# Designing a minibinder against Immunity protein 51

The target was Immunity protein 51 from Flammeovirga, or possibly one domain of it. Its binding site combined an aromatic patch on a helix with neighbouring loops rich in acidic residues and glycine.

Target sequence: MENTYPFKVDFENLTFVAEIESSNLFSNYFPLFAKYQYEGNGYAWEGLIVQIIEKKNQELLNYISFDPEAGCFYAKCSNAEILNEVLQIIVPAFSNLEVLEDYIQNADRERIDD

Starting binder, a 70-residue helical miniprotein: QQLLEEERRERKEKFLENSREFMEEMGFDEDDIEDLIELMEGLGHDSEGRREAWRIFNRAVYEKLQEQQQ

Predicted structure:
């Protein structure tokens, strides 16, 4: 797994993290969230990511622990194989803003507590 | 779940630094930047204070982005 943008991945601790408060991630992603009335914080990222994984491979959610904050998305996987599978789903979803926008438009807003 | 007070404070300080830097890059007036940072700094560094600081920041930046697109 060579390119995991926007996520910083740690295979020793089994975490994937997005520092949403950084200039780069804010500039690249916040406008899209705001277009659809999301706060664009770590809770919005969590809610969207949960629903993306749900649509692609819902069982993976049993092996992920989320701990977001306002300025940062945090998650930890049970093992490296789960982490790899999760990244295979969410990295493509975030690497193309047209794809991400489709997920945002189809998300259940009521299930996201941002 | 209890988070360390020191960790929360450090995260807020990093957020304020990143926010200031970002607003400078976008061309905000320096007086406006100082006013916004002061407002955000005056909020707590617990979850609710961080959410409100984020809201203040994102509304200012989003409004600026809309102006630049016009």
């Amino acid at each position: 797994m060579e390119n995991t943008y926007p996520f910083k991945v740690d295979f020793e601790n089994l975490t994937f993290v997005a520092e949403i408060e950084s200039s780069n991630l804010f500039s690249n992603y916040f406008p899209l969230f705001a277009k659809y009335q999301y706060e664009g914080n770590g809770y919005a990222w969590e809610g969207l990511i949960v629903q993306i994984i749900e649509k692609k491979n819902q069982e993976l959610l049993n092996y992920i622990s989320f701990d977001p904050e306002a300025g940062c998305f945090y998650a930890k996987c049970s093992n490296a194989e789960i982490l790899n599978e999760v990244l295979q789903i969410i990295v493509p979803a975030f690497s193309n803003l047209e794809v991400l926008e489709d997920y945002i438009q189809n998300a259940d807003r009521e299930r996201i507590d941002d | 779940q209890q988070l360390l007070e020191e960790e929360r404070r450090e995260r807020k300080e990093k957020f304020l630094e990143n926010s200031r830097e970002f607003m400078e890059e976008m061309g905000f007036d320096e007086d406006d930047i100082e006013d916004l940072i002061e407002l955000m700094e005056g909020l707590g560094h617990d979850s609710e204070g961080r959410r409100e600081a984020w809201r203040i920041f994102n509304r200012a930046v989003y409004e600026k982005l809309q102006e630049q697109q016009q």

Binding was never measured; all structures and outcomes here were computed. A script chose the edits, applying them to the best design so far, called the current lead.

At the start, the binder's third helix presented Arg50, Arg51, Trp54, Arg55 and Phe57 to the target, while its first helix contributed Arg11, Phe15 and Phe22.

## The middle of helix 3

What the W54Q variant was predicted to do to binding, relative to the starting design, was reduce it. The binder's Trp54 had lain against the target's Phe26 and Phe30 and the loop residues Glu21, Gly40, Asn41, Ala70 and Gly71. With glutamine there, no reliable complex emerged. Glycines leave backbone exposed for a flat ring to rest on, and a smaller, polar side chain probably could not cover that surface.

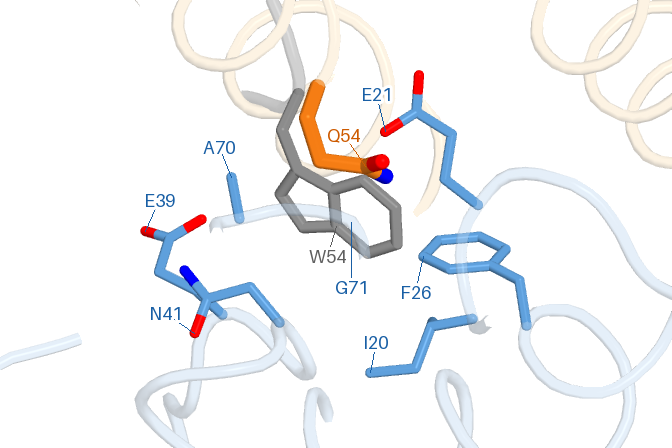
W54Q near the target's Glu21, Phe26, Asn41 and Ala70, with the old side chain in gray, the new one in orange and target residues in blue. Dashes in these pictures mark polar contacts in a single prediction; only those that persist from model to model count as bonds in the text.

Taken alone, the F57L variant might well bind as tightly as the current lead, according to the prediction. Phe57, on helix 3, had rested on the target's Phe26, and leucine reached both Phe26 and Phe30. Elsewhere, the binder's Arg51 gained a salt bridge to the target's Glu39, and its Asn58 met the target's Ala34. An aliphatic side chain apparently served as well as a ring, but the lead kept Phe57.

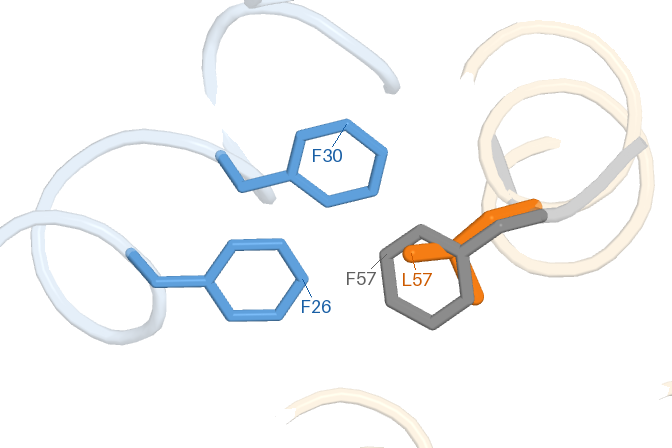
F57L beside the target's Phe26 and Phe30, with the old binder laid onto the new pose.

R51P/W54F was predicted to be detrimental to binding. Arg51 had leaned on the target's Tyr43, a turn away from Trp54, and the variant could not be placed with confidence. Proline can disrupt a helix, while phenylalanine is smaller than tryptophan and lacks its ring NH. Either edit could have been responsible.

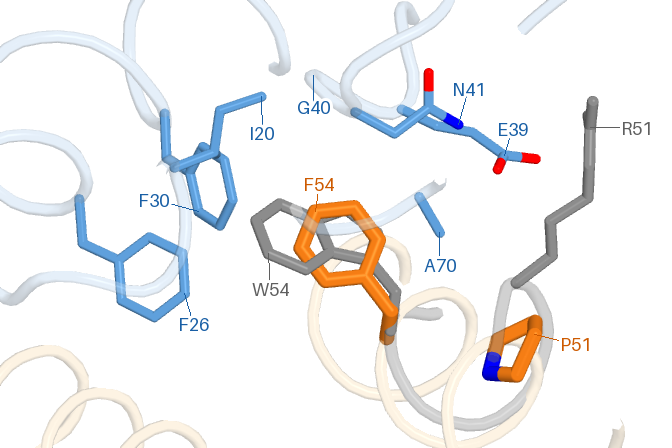
R51P/W54F with the target's Ile20, Phe26, Phe30, Glu39, Gly40, Asn41 and Ala70.

## Around the aromatic patch and the acidic loops

After F15Y/L65K, the binder was expected to bind more loosely. Phe15 on helix 1 had lain against the target's Glu21, and Leu65, late in helix 3, had only grazed the target's Pro31. The variant added a hydroxyl to one and a charge to the other, and gave no dependable pose. This comparison could not separate the two.

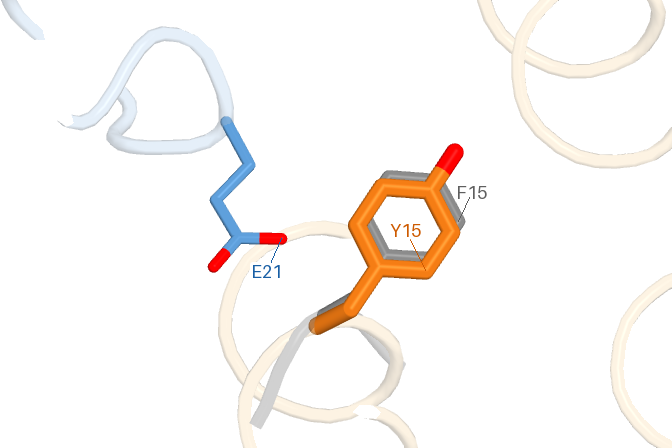
F15Y beside the target's Glu21, with the variant laid onto the earlier design's pose.

For N58K, the predicted effect on affinity was beneficial. Asn58, on helix 3, had hardly reached the target's Phe30 and Glu39. Lysine packed against Phe26 and Phe30 and formed a salt bridge with Glu39, so its long hydrocarbon stem and charged tip plausibly suited a spot where aromatic and acidic surfaces met.

Other contacts shifted too. The binder's Arg11 gained a salt bridge to the target's Asp67, and its Asn18 packed against and hydrogen-bonded to the target's Glu21. The bridges from Arg50 to the target's Glu21 and from Arg55 to its Glu39 were lost. N58K was carried forward in the new lead.

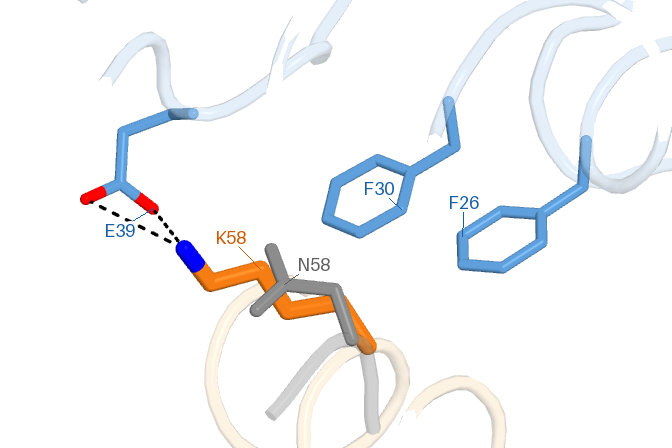
N58K with the target's Phe26, Phe30 and Glu39.

With R51L, the computed verdict was that binding worsened. In the current lead, Arg51 lay on the target's Tyr43, hydrogen-bonded to the backbone of Asp113 and Asp114, and formed a salt bridge with Asp113. The leucine variant found no convincing pose. Leucine suits a helix but can make none of those polar contacts, which suggested that the target's acidic C-terminus needed arginine's charged head.

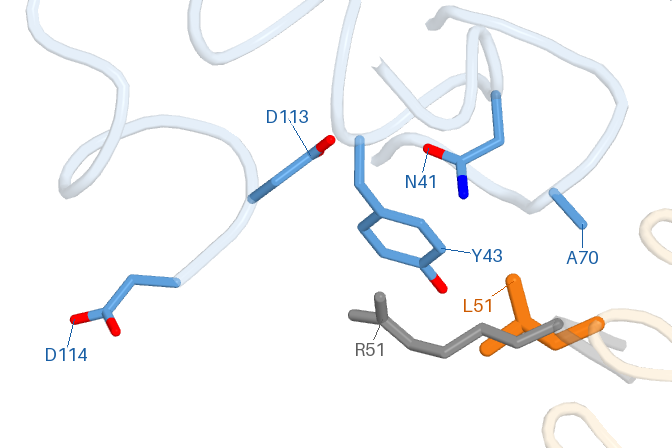
R51L among the target's Asn41, Tyr43, Ala70, Asp113 and Asp114.

## The N-terminus and the contact helices

What Q1A did to predicted binding was essentially nothing. The binder's first residue sat in a loop and had no lasting contact with the target as either glutamine or alanine. The edit was not kept.

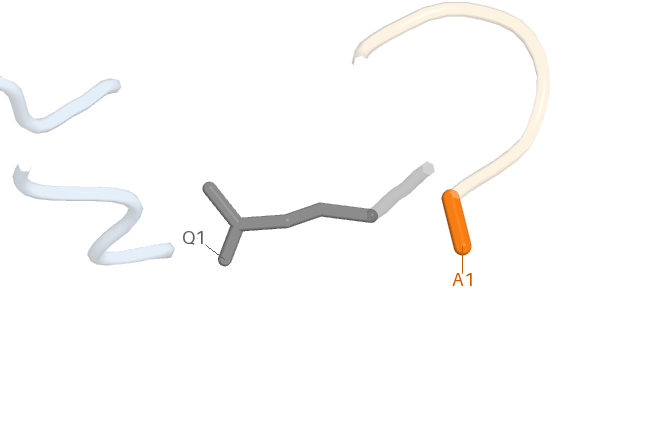
Q1A, with the old binder laid onto the new pose and no target residue close enough to draw.

The K14E/F57E variant, as modelled, might well bind less tightly than the current lead. Lys14 on helix 1 had brushed the target's Glu19 and Glu21, and Phe57 had covered its Phe26. No trustworthy pose remained. One edit put a negative charge near target acids, and the other put one against an aromatic ring; both were plausible causes, and neither was tested alone.

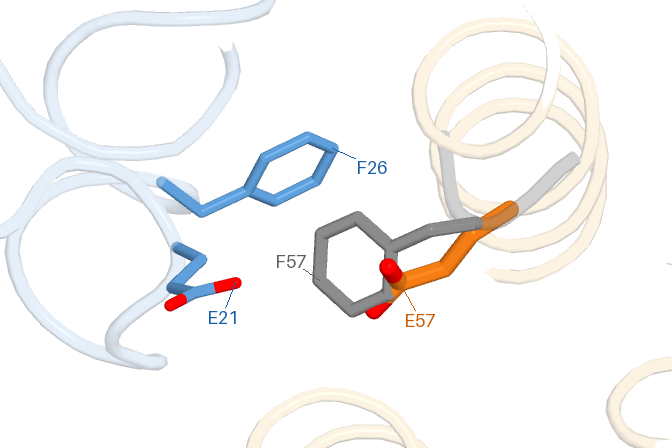
F57E beside the target's Glu21 and Phe26.

L3F was expected to be neutral for binding. Neither leucine nor phenylalanine made steady contact with the target from the binder's N-terminal loop, so the ring apparently had nothing to engage. The lead was unchanged.

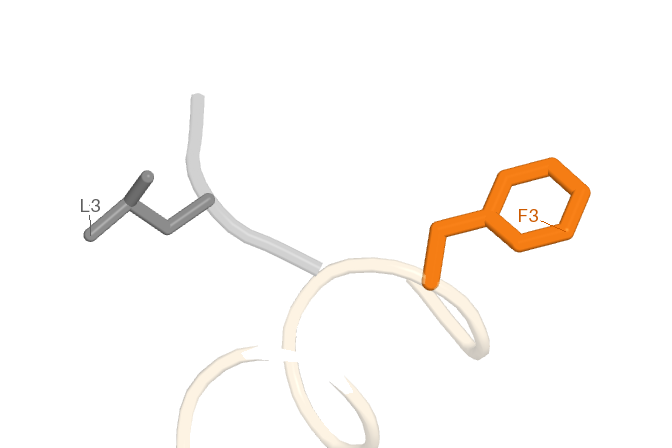
L3F, with the old binder laid onto the new pose and no target residue within drawing range.

After L3V/F15Y, the binder was predicted to bind much as before. Val3 stayed clear of the target, and Tyr15 rested on the target's Glu21 as phenylalanine had. The binder's Ser19 gained a hydrogen bond to Glu21 while its Asn18 lost one, and its Arg8 formed a salt bridge with the target's Asp67. Tolerance of tyrosine here cast suspicion on L65K in the earlier pair, although the lead had changed in between. Neither edit was kept.

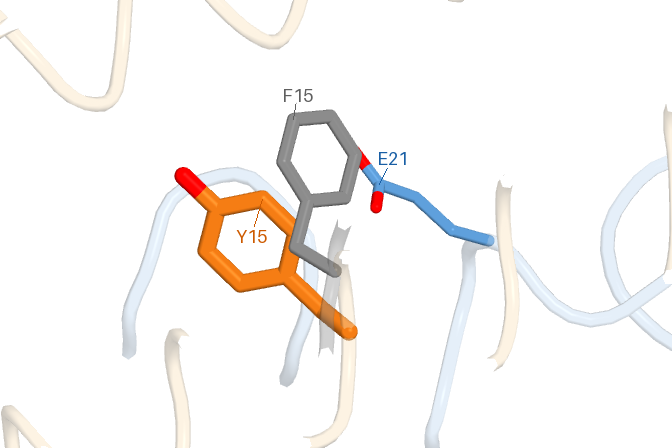
F15Y against the target's Glu21.

## Along the target's Ser23 to Ala34 stretch

For Y62G, the expected effect on affinity was detrimental. Tyr62, on helix 3, had spread over the target's Phe26, Phe30, Pro31 and Ala34. Glycine held none of these contacts, and the binder's Lys58 and Val61 also lost their packing against Phe26. The ring probably both covered this hydrophobic surface and helped seat its neighbours; glycine may have loosened the helix as well.

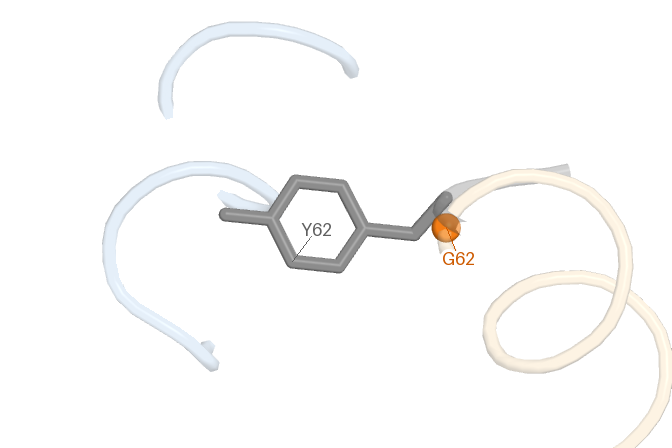
Y62G, with the old binder laid onto the new pose and no target residue near enough to be shown.

With F22T/S47Q, the computed verdict was that binding improved greatly. Phe22 on helix 1 had packed against the target's Ser22, Ser23 and Phe26. Threonine kept the packing on Ser23 and hydrogen-bonded to the backbone of the target's Glu21 and Ser23. On helix 3, Ser47 had scarcely touched the target's Tyr43, whereas the longer glutamine lay against it. The binder's Leu65 also settled on the target's Ser27.

A small hydroxyl-bearing residue may have suited the exposed backbone better than a bulky ring, and glutamine may have filled a gap, but the gain could not be assigned to either edit. Both were carried forward in the new lead.

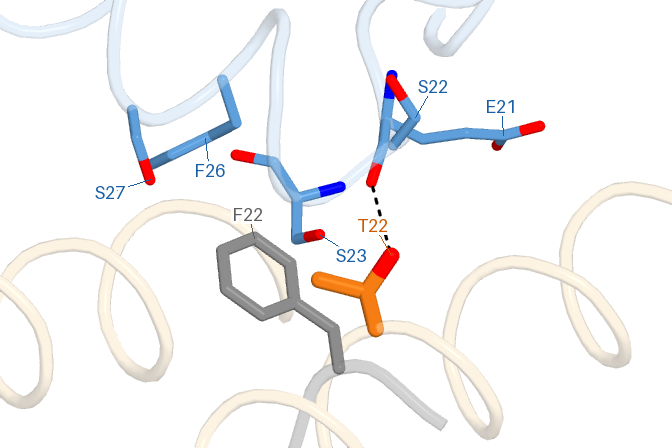
F22T beside the target's Glu21, Ser22, Ser23, Phe26 and Ser27.

What K58M was predicted to do to binding, relative to this lead, was weaken it. Methionine still packed on the target's Phe26 and Phe30 and touched Glu39, but could not form lysine's salt bridge. The binder's Trp54 also lost contact with Phe30. Since methionine is similar in length, the result suggested that lysine's charge mattered beyond its packing.

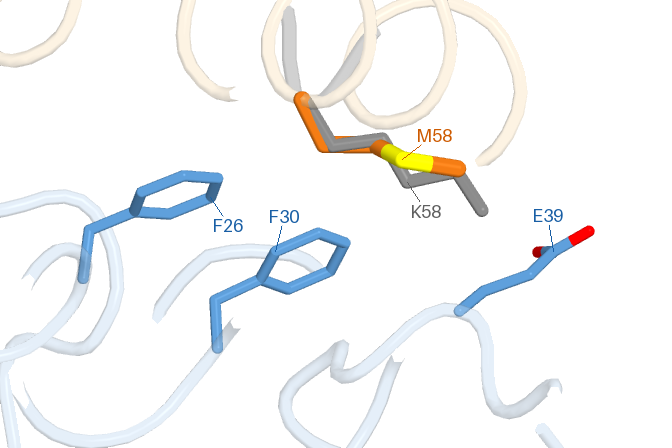
K58M with the target's Phe26, Phe30 and Glu39.

## Helix 2 and the two sides of the interface

The G42A variant, by the prediction, might well bind as tightly as the current lead. Position 42 lay on the binder's second helix and made no stable target contact before or after. Alanine generally favors helices more than glycine does, but no benefit showed, and the edit was dropped.

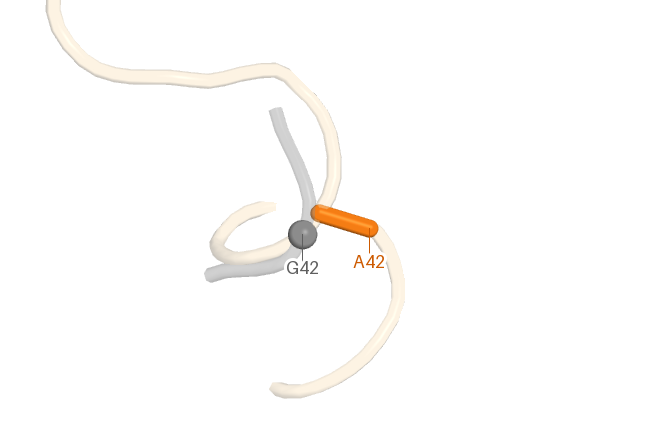
G42A, with no target residue close enough to draw.

T22K/W54H was predicted to be strongly detrimental to binding. Thr22 had supplied hydrogen bonds to the target's backbone. Trp54, besides its earlier packing, by then touched the target's Ile20 and hydrogen-bonded to the backbone of Glu39. The variant yielded no credible pose. Lysine lacks threonine's short reach and hydroxyl, and histidine offers much less surface than tryptophan. The latter fitted the other results at position 54, though the two edits' shares were unknown.

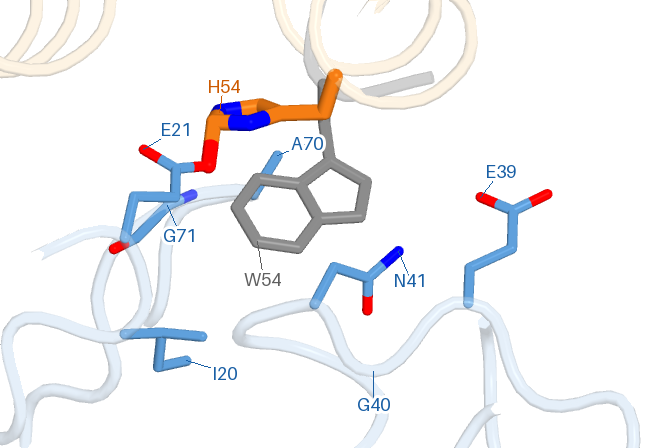
W54H among the target's Ile20, Glu21, Glu39, Gly40, Asn41, Ala70 and Gly71.

After E10A/L65M, the binder was expected to bind about as before. Position 10 on helix 1 had no persistent target contact in either form. Leu65 had rested on the target's Ser27, and methionine also reached Phe26 and Pro31. The contacts did not explain why this wider reach brought no gain. Neither edit was kept.

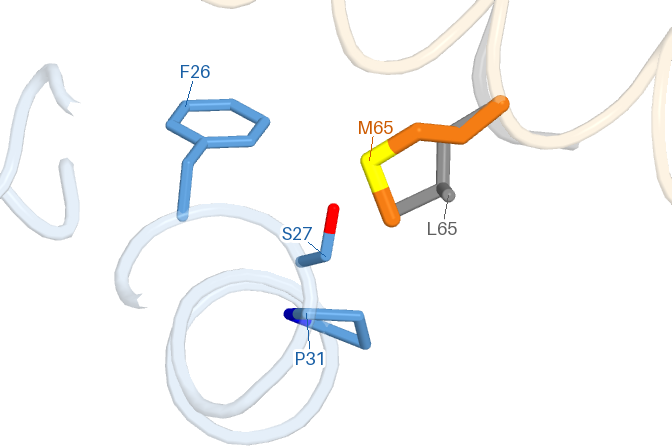
L65M beside the target's Phe26, Ser27 and Pro31.

## What the target wanted from a binder

The best design overall carried F22T/S47Q/N58K. It was predicted to bind far better than the starting design, with a confidently modelled interface.

Final binder: QQLLEEERRERKEKFLENSRETMEEMGFDEDDIEDLIELMEGLGHDQEGRREAWRIFKRAVYEKLQEQQQ

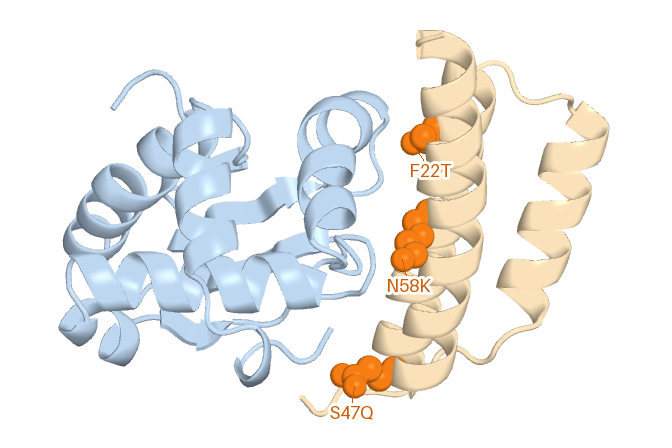
The final complex, with the target in pale blue, the binder in pale orange and side chains that differ from the start as orange spheres.

The predictions favored a helix 3 that covered the target's Phe26 and Phe30. Trp54 sat at its centre, between those rings and the glycine-bearing loops, and every variant replacing it fared worse, although only W54Q changed it alone. Position 62 favored a large side chain such as tyrosine over glycine. Positions 57 and 65 accepted more than one hydrophobic residue: phenylalanine or leucine at 57, and leucine or methionine at 65.

Around that core, the predictions favored positive charges that could reach the target's acids, with Lys58 at Glu39 and Arg51 at Asp113. The binder's Arg11 and Arg50 also paired with the target's Glu69, and Arg11 with Asp67, but neither was varied. Thr22 against the backbone of the target's Glu21 and Ser23, and Gln47 on its Tyr43, were favored as a pair. Position 15 accepted phenylalanine or tyrosine, and edits at 1, 3, 10 and 42, away from the interface, made no evident difference.

The changes to avoid, on these predictions, were shrinking Trp54, stripping the side chain from position 62, and swapping Arg51 or Lys58 for an uncharged hydrophobic residue. Proline at 51, glutamate at 14 or 57, and lysine at 22 or 65 were also suspect, though each appeared only alongside another edit.